# Nanobody design against a purple acid phosphatase N-terminal domain-containing protein

The target, a purple acid phosphatase N-terminal domain-containing protein from Paenibacillus: MAKDDYGNYVKSEVYKFTTLSLSEPLIITGVQAYSTGTTFTKFEWSTNHNATSALYFGVDPLNLDQTAITVEDGGTLHLAYADQLTPGTTYYYQVVAKDDYGNYVKSEVYKFTTLTENK

The starting nanobody, numbered sequentially like the target: QVQLVESGGGSVQPGESLRLSCQASGRSFSRSAMAWYRQAPGKQRELVARIFPDGDTTYGDSAWGRFTISRDNTRNTVYLQMTSLNVEDTAVYYCNGKGPSENSDRIVEDYWGRGTQVTVSS

Computed backbone of the complex, before any changes:
Amino acid sequence: MAKDDYGNYVKSEVYKFTTLSLSEPLIITGVQAYSTGTTFTKFEWSTNHNATSALYFGVDPLNLDQTAITVEDGGTLHLAYADQLTPGTTYYYQVVAKDDYGNYVKSEVYKFTTLTENK
Amino acid sequence: QVQLVESGGGSVQPGESLRLSCQASGRSFSRSAMAWYRQAPGKQRELVARIFPDGDTTYGDSAWGRFTISRDNTRNTVYLQMTSLNVEDTAVYYCNGKGPSENSDRIVEDYWGRGTQVTVSS
């Protein structure tokens, strides 16, 4: 991306992006927590085309104040994890995703429960 | 600031083994997912292996059955044991870490090493 072409380049690229954006809505699927332990869980989700995304979580479904560590993103397969969780605790989580065409979507809110420490 | 330094690359013949090491600086290593990627000339960078903080691993298609990722959190080091090497394994191998920032648990940082060359030729 050249600096001296900002105005002209933007006009041309805007036309191209507008055409593509009108043809492909952004959809999040397959959202789940997995390998959930006492203090750790992994997450996965998919998008129908390339997107950047984030997963928010917390103990209050109306205030998802923590962010998972995303390890795979930018394509259609997305992976994340969270650590330092409290054992035996239900957490709620939601994925947000955004593509290069300005689409922004949120998943449903899901939940998982960490294992208890028996004994 | 986290820095990653790879070592262990070199030239070998087909069928031989190499062990790559990646030394991490900083206090967030044990909470970071660590990975090895590789890039051959003219090709896109591809995942070779990943290891999560809980010890679970994933492998890319190219590493199937021949490579093993491991980590030592006391030494802030991740390893890639490569066996049965062939000419298609020739590439620059990069260490990667994704984890919490040194200054904030709410910021995820993505760290890359400078790479180490592996060359397999007869």
């Amino acid at each position: 991306m050249a600096k001296d072409d900002y105005g002209n380049y933007v006009k041309s690229e805007v036309y191209k992006f507008t055409t593509l954006s009108l043809s492909e809505p952004l959809i999040i699927t397959g959202v789940q927590a997995y390998s959930t332990g006492t203090t750790f869980t992994k997450f996965e989700w998919s998008t129908n085309h390339n997107a950047t995304s984030a997963l928010y979580f917390g103990v209050d479904p109306l205030n998802l104040d923590q962010t998972a560590i995303t390890v795979e993103d930018g394509g259609t397969l997305h992976l994340a994890y969270a650590d330092q969780l409290t054992p035996g605790t239900t957490y709620y989580y939601q994925v947000v995703a955004k593509d290069d065409y300005g689409n922004y979507v949120k998943s449903e809110v899901y939940k998982f429960t960490t294992l208890t420490e028996n004994k | 600031q986290v820095q990653l330094v790879e070592s262990g690359g070199g030239s070998v013949q087909p069928g031989e083994s190499l062990r790559l090491s990646c030394q991490a600086s900083g206090r967030s290593f044990s909470r970071s997912a660590m990975a090895w990627y590789r890039q051959a000339p003219g090709k896109q960078r591809e995942l070779v292996a990943r290891i999560f903080p809980d010890g679970d691993t994933t492998y890319g298609d190219s590493a199937w059955g021949r490579f093993t990722i491991s980590r030592d959190n006391t030494r802030n080091t991740v390893y890639l044991q490569m066996t049965s090497l062939n000419v298609e394994d020739t590439a620059v191998y990069y260490c990667n870490g994704k984890g919490p920032s040194e200054n904030s648990d709410r910021i995820v940082e993505d760290y890359w090493g400078r790479g180490t060359q592996v060359t397999v030729s007869s």

All structures and binding changes here are computed predictions, not laboratory measurements.

## Around target Y81

Problem: Round 1 makes S32→T in the binder's CDR1. What does an extra methyl group do?

Solution: Binding is predicted to stay about the same. Serine only grazes target Y81, and so does threonine, so the methyl seems to find little to do. The starting design remains the current lead.

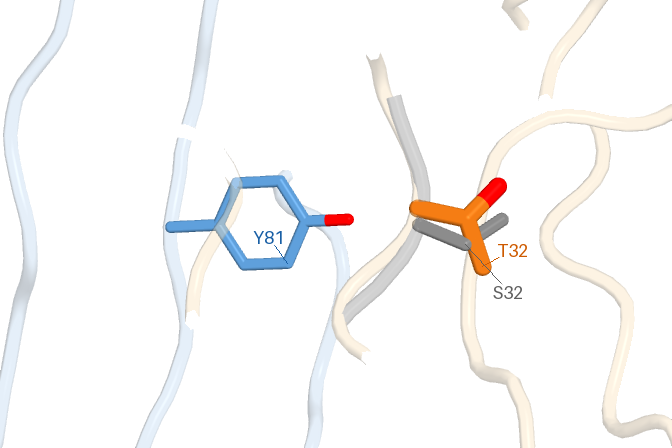
S32→T beside target Y81, with the old side chain gray, the new one orange and target residues blue. Each close-up shows one of several predicted models, with close polar atoms joined by dashes; some don't hold up in repeat predictions, and the text doesn't count them.

Problem: Round 2 rewrites CDR2 with F52→D, P53→I and D54→E. How does the loop respond?

Solution: The trio is predicted to impair binding severely. In the current lead, F52 lies against target K42, V71 and Y81, P53 against F40 and Y81, and D54 touches F40 while forming a salt bridge with K42. The variant cannot be placed reliably, so its contacts are unknown. Putting a charge where a ring covers a largely nonpolar patch is one plausible cost.

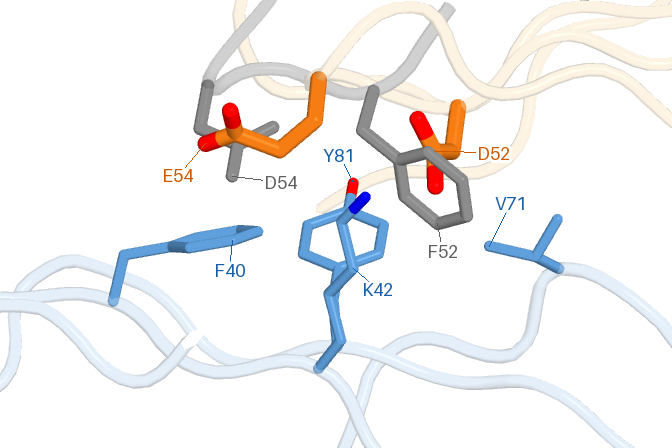
F52→D and D54→E with target F40, K42, V71 and Y81.

Problem: What follows in round 3 from F52→A in CDR2 and K98→E in CDR3?

Solution: Together they are predicted to impair binding sharply, and no dependable complex emerges. Binder K98 normally rests on target V71 and makes a backbone hydrogen bond to Y81. Glutamate brings a negative charge toward target E72, while alanine removes the ring at 52. Either could be responsible.

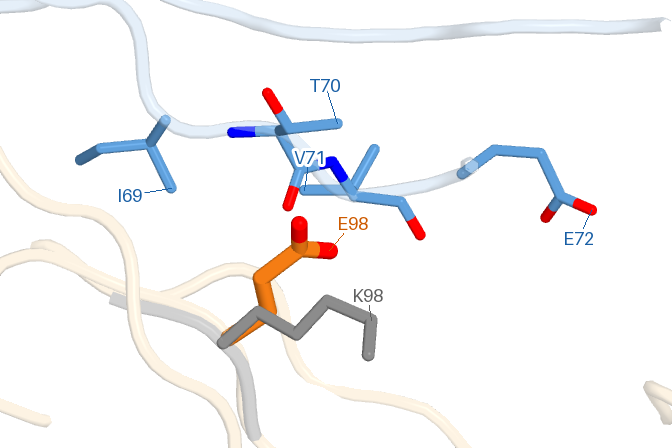
K98→E, overlaid on the earlier pose, with target I69, T70, V71 and E72.

Problem: Round 4 makes only P53→S in CDR2. Can serine stand in for proline?

Solution: This mutation alone is predicted to impair binding greatly, leaving the binder's position uncertain. Proline fits against target F40 and Y81 and restricts its own backbone. Serine is polar and more flexible, so it may sacrifice both packing and loop shape.

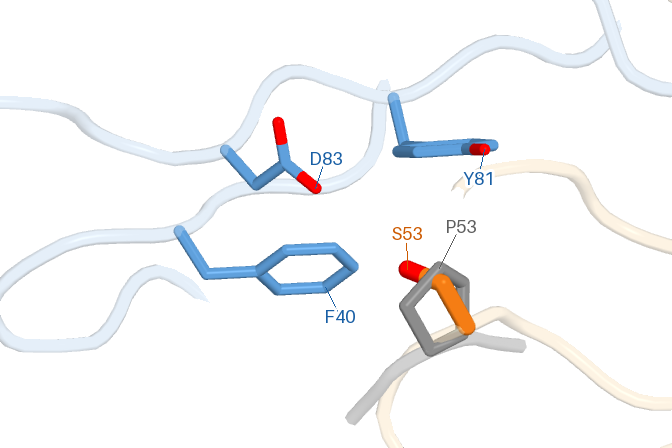
P53→S near target F40, Y81 and D83.

Problem: Round 5 touches each loop, with R31→N, D56→W and K98→V. What is the net effect?

Solution: The set is predicted to impair binding heavily, with no trustworthy arrangement to inspect. In the current lead, binder R31 pairs with target D83, leans on Q84 and makes a backbone hydrogen bond to Y81, while binder D56 pairs with target K42. Neutral replacements cannot form those salt bridges, and valine lacks the reach of K98. Their separate costs are unknown.

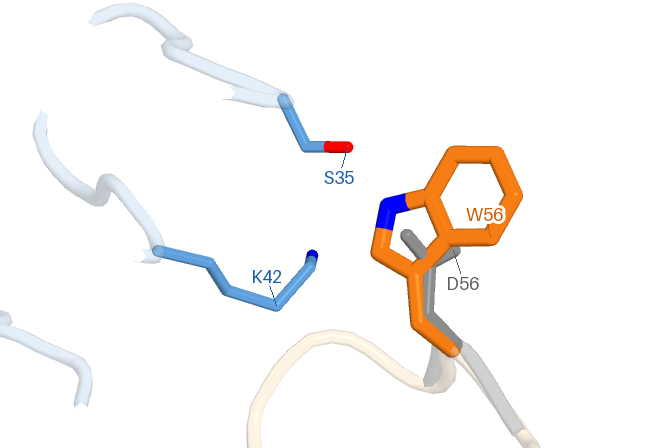
D56→W, overlaid on the earlier pose, with target S35 and K42.

## The loops between target I69 and D83

Problem: How does round 6 fare, with S32→A in CDR1 and G99→A and P100→R in CDR3?

Solution: Predicted binding hardly moves. Binder R100 keeps proline's contact with target I69 and adds a hydrogen bond to the backbone of T67. A32 still brushes target Y81, while A99 brushes only I69, where glycine also reached Y81. Binder K98 loses its backbone hydrogen bond to Y81, so gains and losses may cancel. The current lead stays.

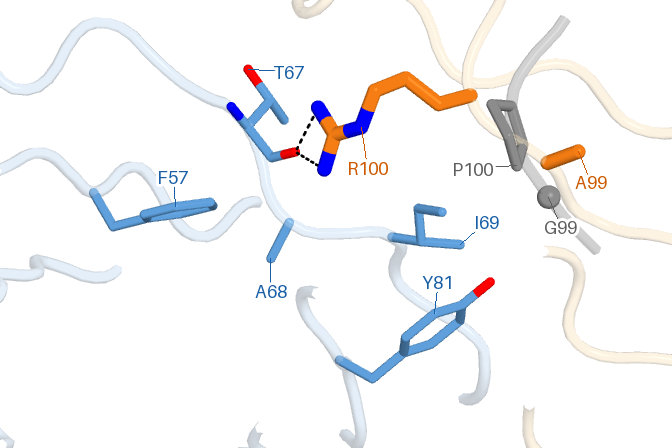
P100→R and G99→A with target T67, A68, I69 and Y81.

Problem: Round 7 combines R31→Q, F52→W and G99→A. Where does that leave the design?

Solution: These mutations are predicted to impair binding substantially, and the docking becomes unreliable. A99 appeared in round 6 without net harm, which directs suspicion to the others. Glutamine lacks the charge to pair with target D83, and tryptophan may be too broad for the space among target K42, V71 and Y81.

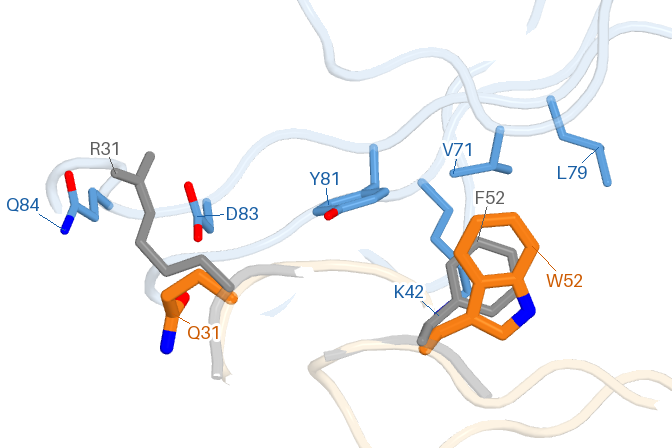
F52→W and R31→Q, overlaid on the earlier pose, with target K42, V71, Y81, D83 and Q84.

Problem: What do the larger side chains of R31→Y, P53→Y and V108→I bring in round 8?

Solution: They are predicted to impair binding badly, and the model settles on no convincing complex. Tyrosine at 31 cannot form the salt bridge to target D83. Replacing P53 removes a residue that round 4 suggests is important. The effect at binder 108, where valine touches target I69, cannot be separated out.

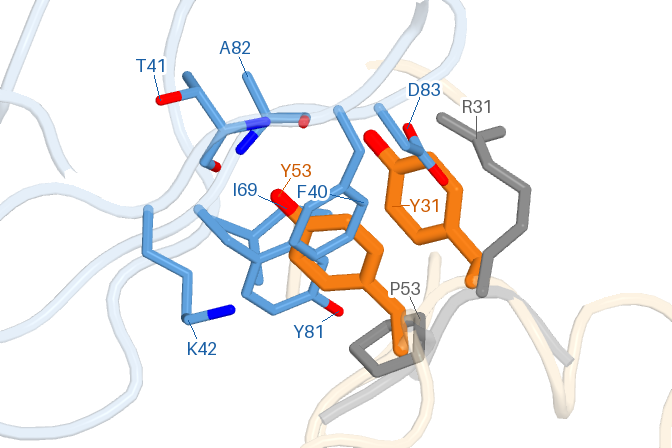
R31→Y and P53→Y, overlaid on the earlier pose, with target F40, Y81 and D83.

## CDR2 and target F40 and K42

Problem: Round 9 makes F52→Y and D54→N. What comes of adding a hydroxyl and removing a charge?

Solution: The pair is predicted to improve binding, and becomes the current lead. Binder Y52 keeps the ring's contacts with target K42, V71 and Y81 and also reaches F40. Binder N54 still touches F40 but gives up the salt bridge to K42. Wider aromatic coverage may outweigh that loss, especially with binder D56 available to pair with K42, although neither mutation is tested alone.

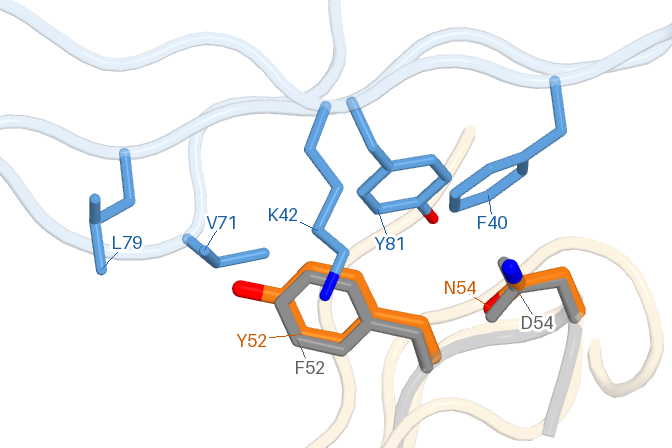
F52→Y and D54→N with target F40, K42, V71, L79 and Y81.

Problem: Round 10 brings R50→F and Y52→M to CDR2, and V108→F to CDR3. How does a more hydrophobic surface do?

Solution: It is predicted to impair binding markedly. Binder F50 touches target V71 and L79 but loses arginine's hydrogen bond to the V71 backbone and its salt bridge with E72. M52 retains target F40, K42 and Y81 but lets go of V71, and F108 touches I69 as valine did. The added hydrophobic contact apparently does not repay these losses.

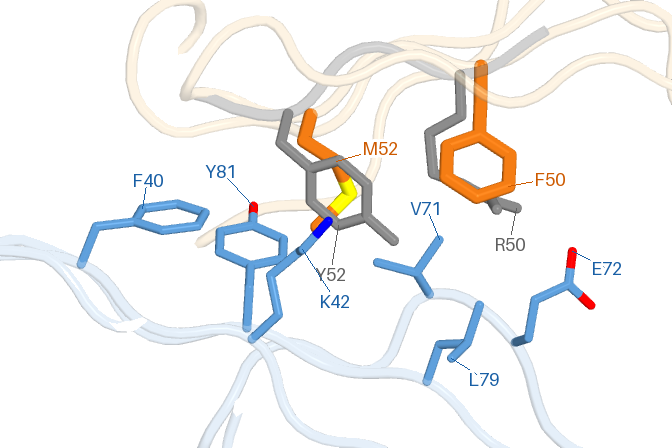
Y52→M and R50→F with target F40, K42, V71, E72, L79 and Y81.

## The target stretch from T67 to V71

Problem: Round 11 stays within CDR3: K98→R, I107→P and V108→I. What happens?

Solution: This combination is predicted to improve binding, and all three mutations pass into the current lead. Binder R98 shifts from target V71 to T70, resting on it and hydrogen bonding to its side chain and backbone, while keeping the backbone bond to Y81. P107 meets target T67, where isoleucine had no lasting contact, and I108 stays on I69. Binder R106 loses a hydrogen bond to the backbone of target D65. Arginine's branched hydrogen-bonding tip and a stiffer loop could both help, so the credit belongs to the set.

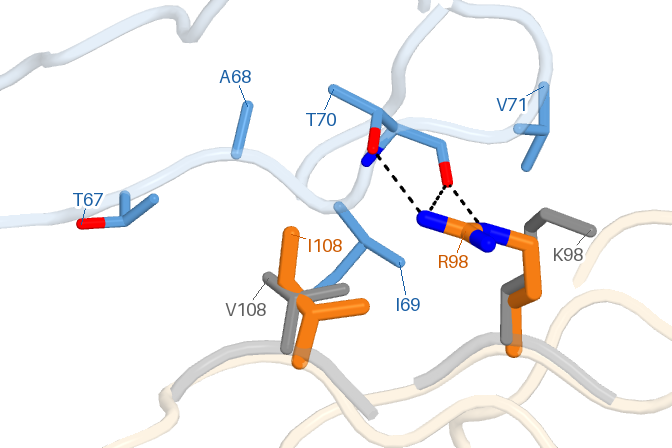
K98→R and V108→I with target T67, A68, I69, T70 and V71.

Problem: What results in round 12 from A33→V in CDR1, with Y52→L and N54→D in CDR2?

Solution: The changes are predicted to impair binding considerably. Binder V33 still touches target Y81 but loses alanine's backbone hydrogen bond to it. L52 keeps only target K42 and V71, and D54 regains the K42 salt bridge but leaves F40. Binder P53 also leaves F40, and R50 loses its bond to the V71 backbone and its packing against E72. A restored salt bridge seems a poor trade for such widespread loosening.

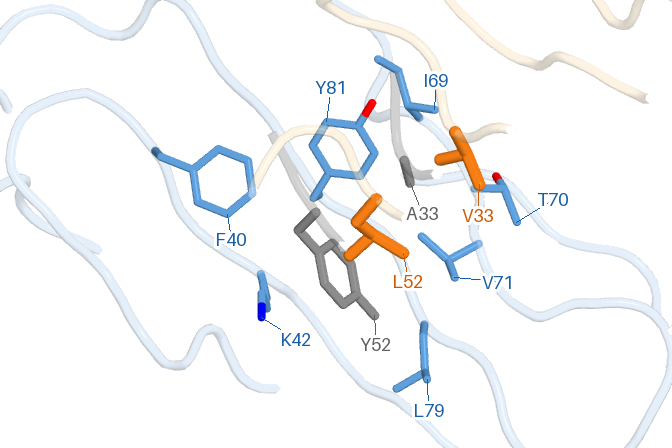
Y52→L and A33→V with target F40, K42, V71 and Y81.

Problem: Round 13 adds a charge to CDR3 with N103→D. Does it matter?

Solution: The mutation is predicted to leave binding essentially unchanged. Neither residue makes persistent contact with the target, so the charge probably faces solvent. The current lead keeps N103.

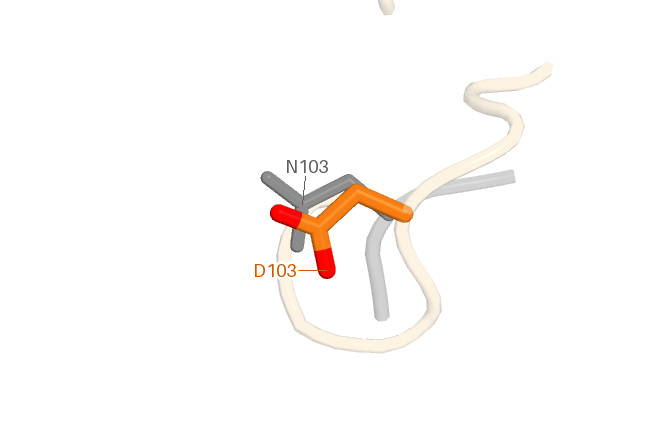
N103→D, with no target residue near enough to draw.

## Across the three binding loops

Problem: How do Y52→R and P53→L in CDR2 combine with R98→Q in CDR3 in round 14?

Solution: They are predicted to impair binding drastically, and no credible binding geometry appears. Both binder rings that cover target F40 and Y81 are gone, and R52 would bring a positive charge near target K42. Glutamine may also be too short to reproduce the bonds from R98 to target T70.

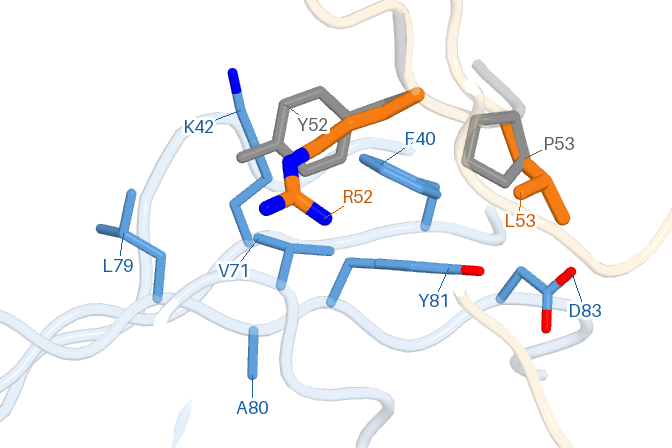
Y52→R and P53→L, overlaid on the earlier pose, with target F40, K42, V71 and Y81.

Problem: Round 15 replaces prolines through P53→T, P100→V and P107→K. What is the effect on the loops?

Solution: The triple mutation is predicted to impair binding strongly, and the binder's placement becomes doubtful. In the current lead, P53 sits on target F40 and Y81, P100 on I69 and P107 on T67. Both loops may lose their shape, though replacing P53 could be enough by itself.

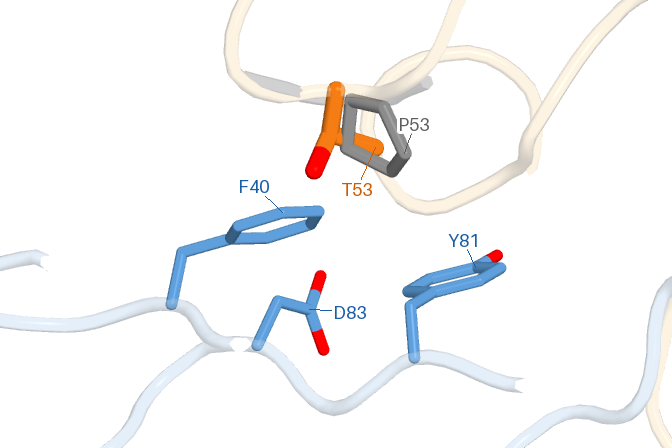
P53→T, overlaid on the earlier pose, with target F40, Y81 and D83.

Problem: What does P100→L in CDR3 do on its own in round 16?

Solution: Leucine is predicted to impair binding by a wide margin, with no reliable fit to the target. It might seem a natural partner for target I69, yet arginine was tolerated here in round 6, alongside other mutations in an earlier lead. Proline is therefore not always required. Leucine's branching may fit poorly, but the contacts do not explain the difference.

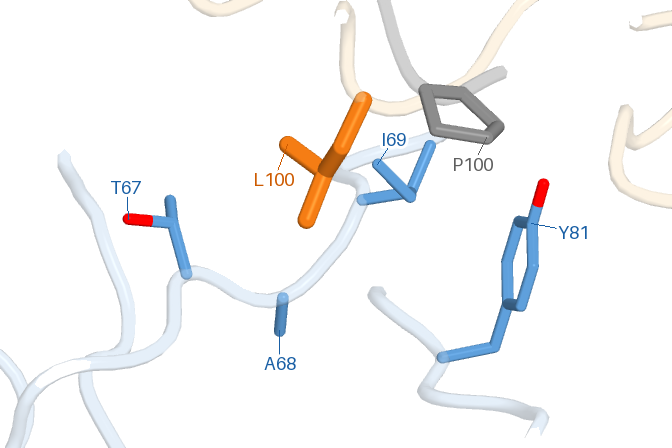
P100→L, overlaid on the earlier pose, with target T67, A68, I69 and Y81.

Problem: Round 17 pairs R31→L in CDR1 with N54→P in CDR2. What is the outcome?

Solution: The two are predicted to impair binding steeply, leaving the complex unresolved. Leucine can supply neither the salt bridge from binder R31 to target D83 nor the hydrogen bond it now makes with Q84. A proline directly after P53 may also distort the turn that holds N54 against target F40.

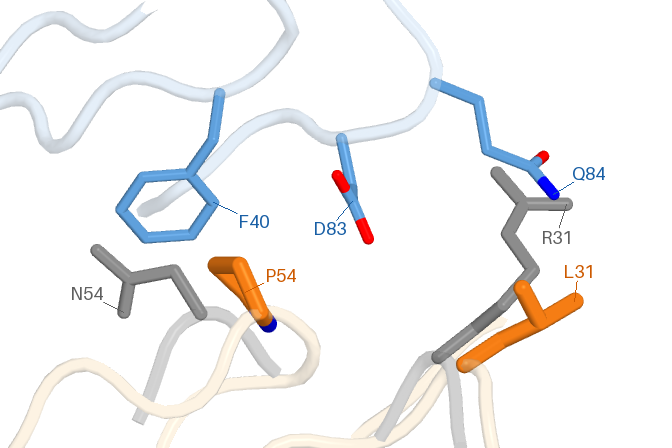
R31→L and N54→P with target F40, D83 and Q84.

Problem: Round 18 makes T58→D at the edge of CDR2. What does this charge do?

Solution: The mutation is predicted to improve binding, and joins the current lead. Threonine has no sustained target contact, aspartate only skims target L79, and binder R50 stops packing against target E72 while keeping their salt bridge. These contacts do not account for the gain. Longer-range attraction to target K42 is one possibility.

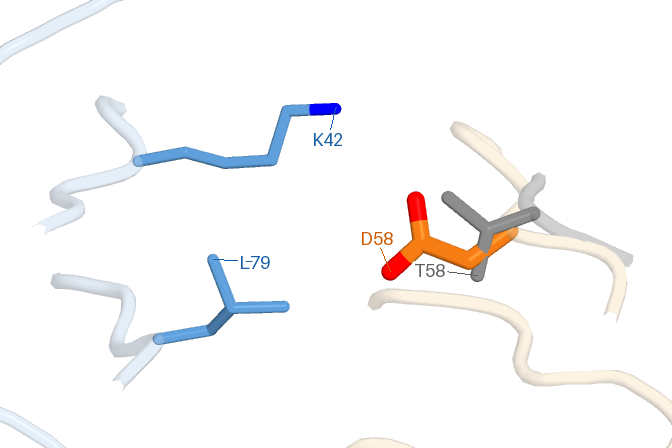
T58→D near target K42 and L79.

## The complete interface

The best design overall carries F52→Y, D54→N, T58→D, K98→R, I107→P and V108→I. Together they are predicted to improve binding greatly over the start, with a confidently modelled interface.

Its sequence: QVQLVESGGGSVQPGESLRLSCQASGRSFSRSAMAWYRQAPGKQRELVARIYPNGDTDYGDSAWGRFTISRDNTRNTVYLQMTSLNVEDTAVYYCNGRGPSENSDRPIEDYWGRGTQVTVSS

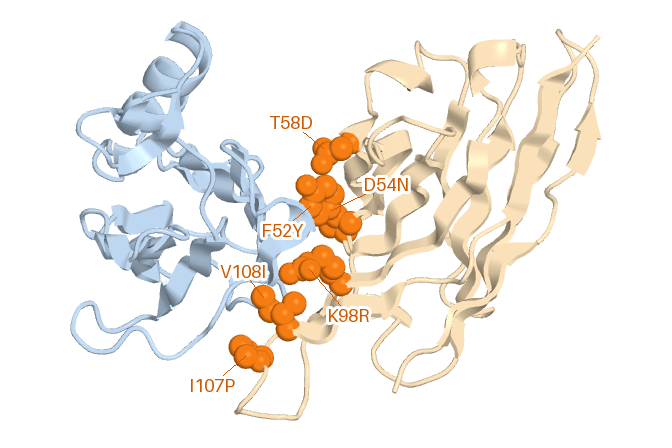
The final complex, with the target pale blue, the binder pale orange and side chains that differ from the start as orange spheres.

The predictions favor compact rings over target F40, V71 and Y81: tyrosine at binder 52 and proline at 53, with asparagine beside them at 54 and a small alanine at 33, whose backbone bonds to Y81. Around that center they favor complementary charges, with binder R31 meeting target D83, R50 meeting E72 and D56 meeting K42. Aspartate is also preferred at binder 58.

In CDR3, they favor arginine at 98 to hydrogen bond with target T70, P100 and I108 against target I69, and P107 against T67. Binder positions 32 and 103 tolerate the modest changes tried.

The predictions argue most directly against serine at 53 and leucine at 100. With less certainty, since those mutations came in groups, they also discourage anything but phenylalanine or tyrosine at 52, other replacements for P53, and trading the charges at 31, 50 or 56 for neutral side chains.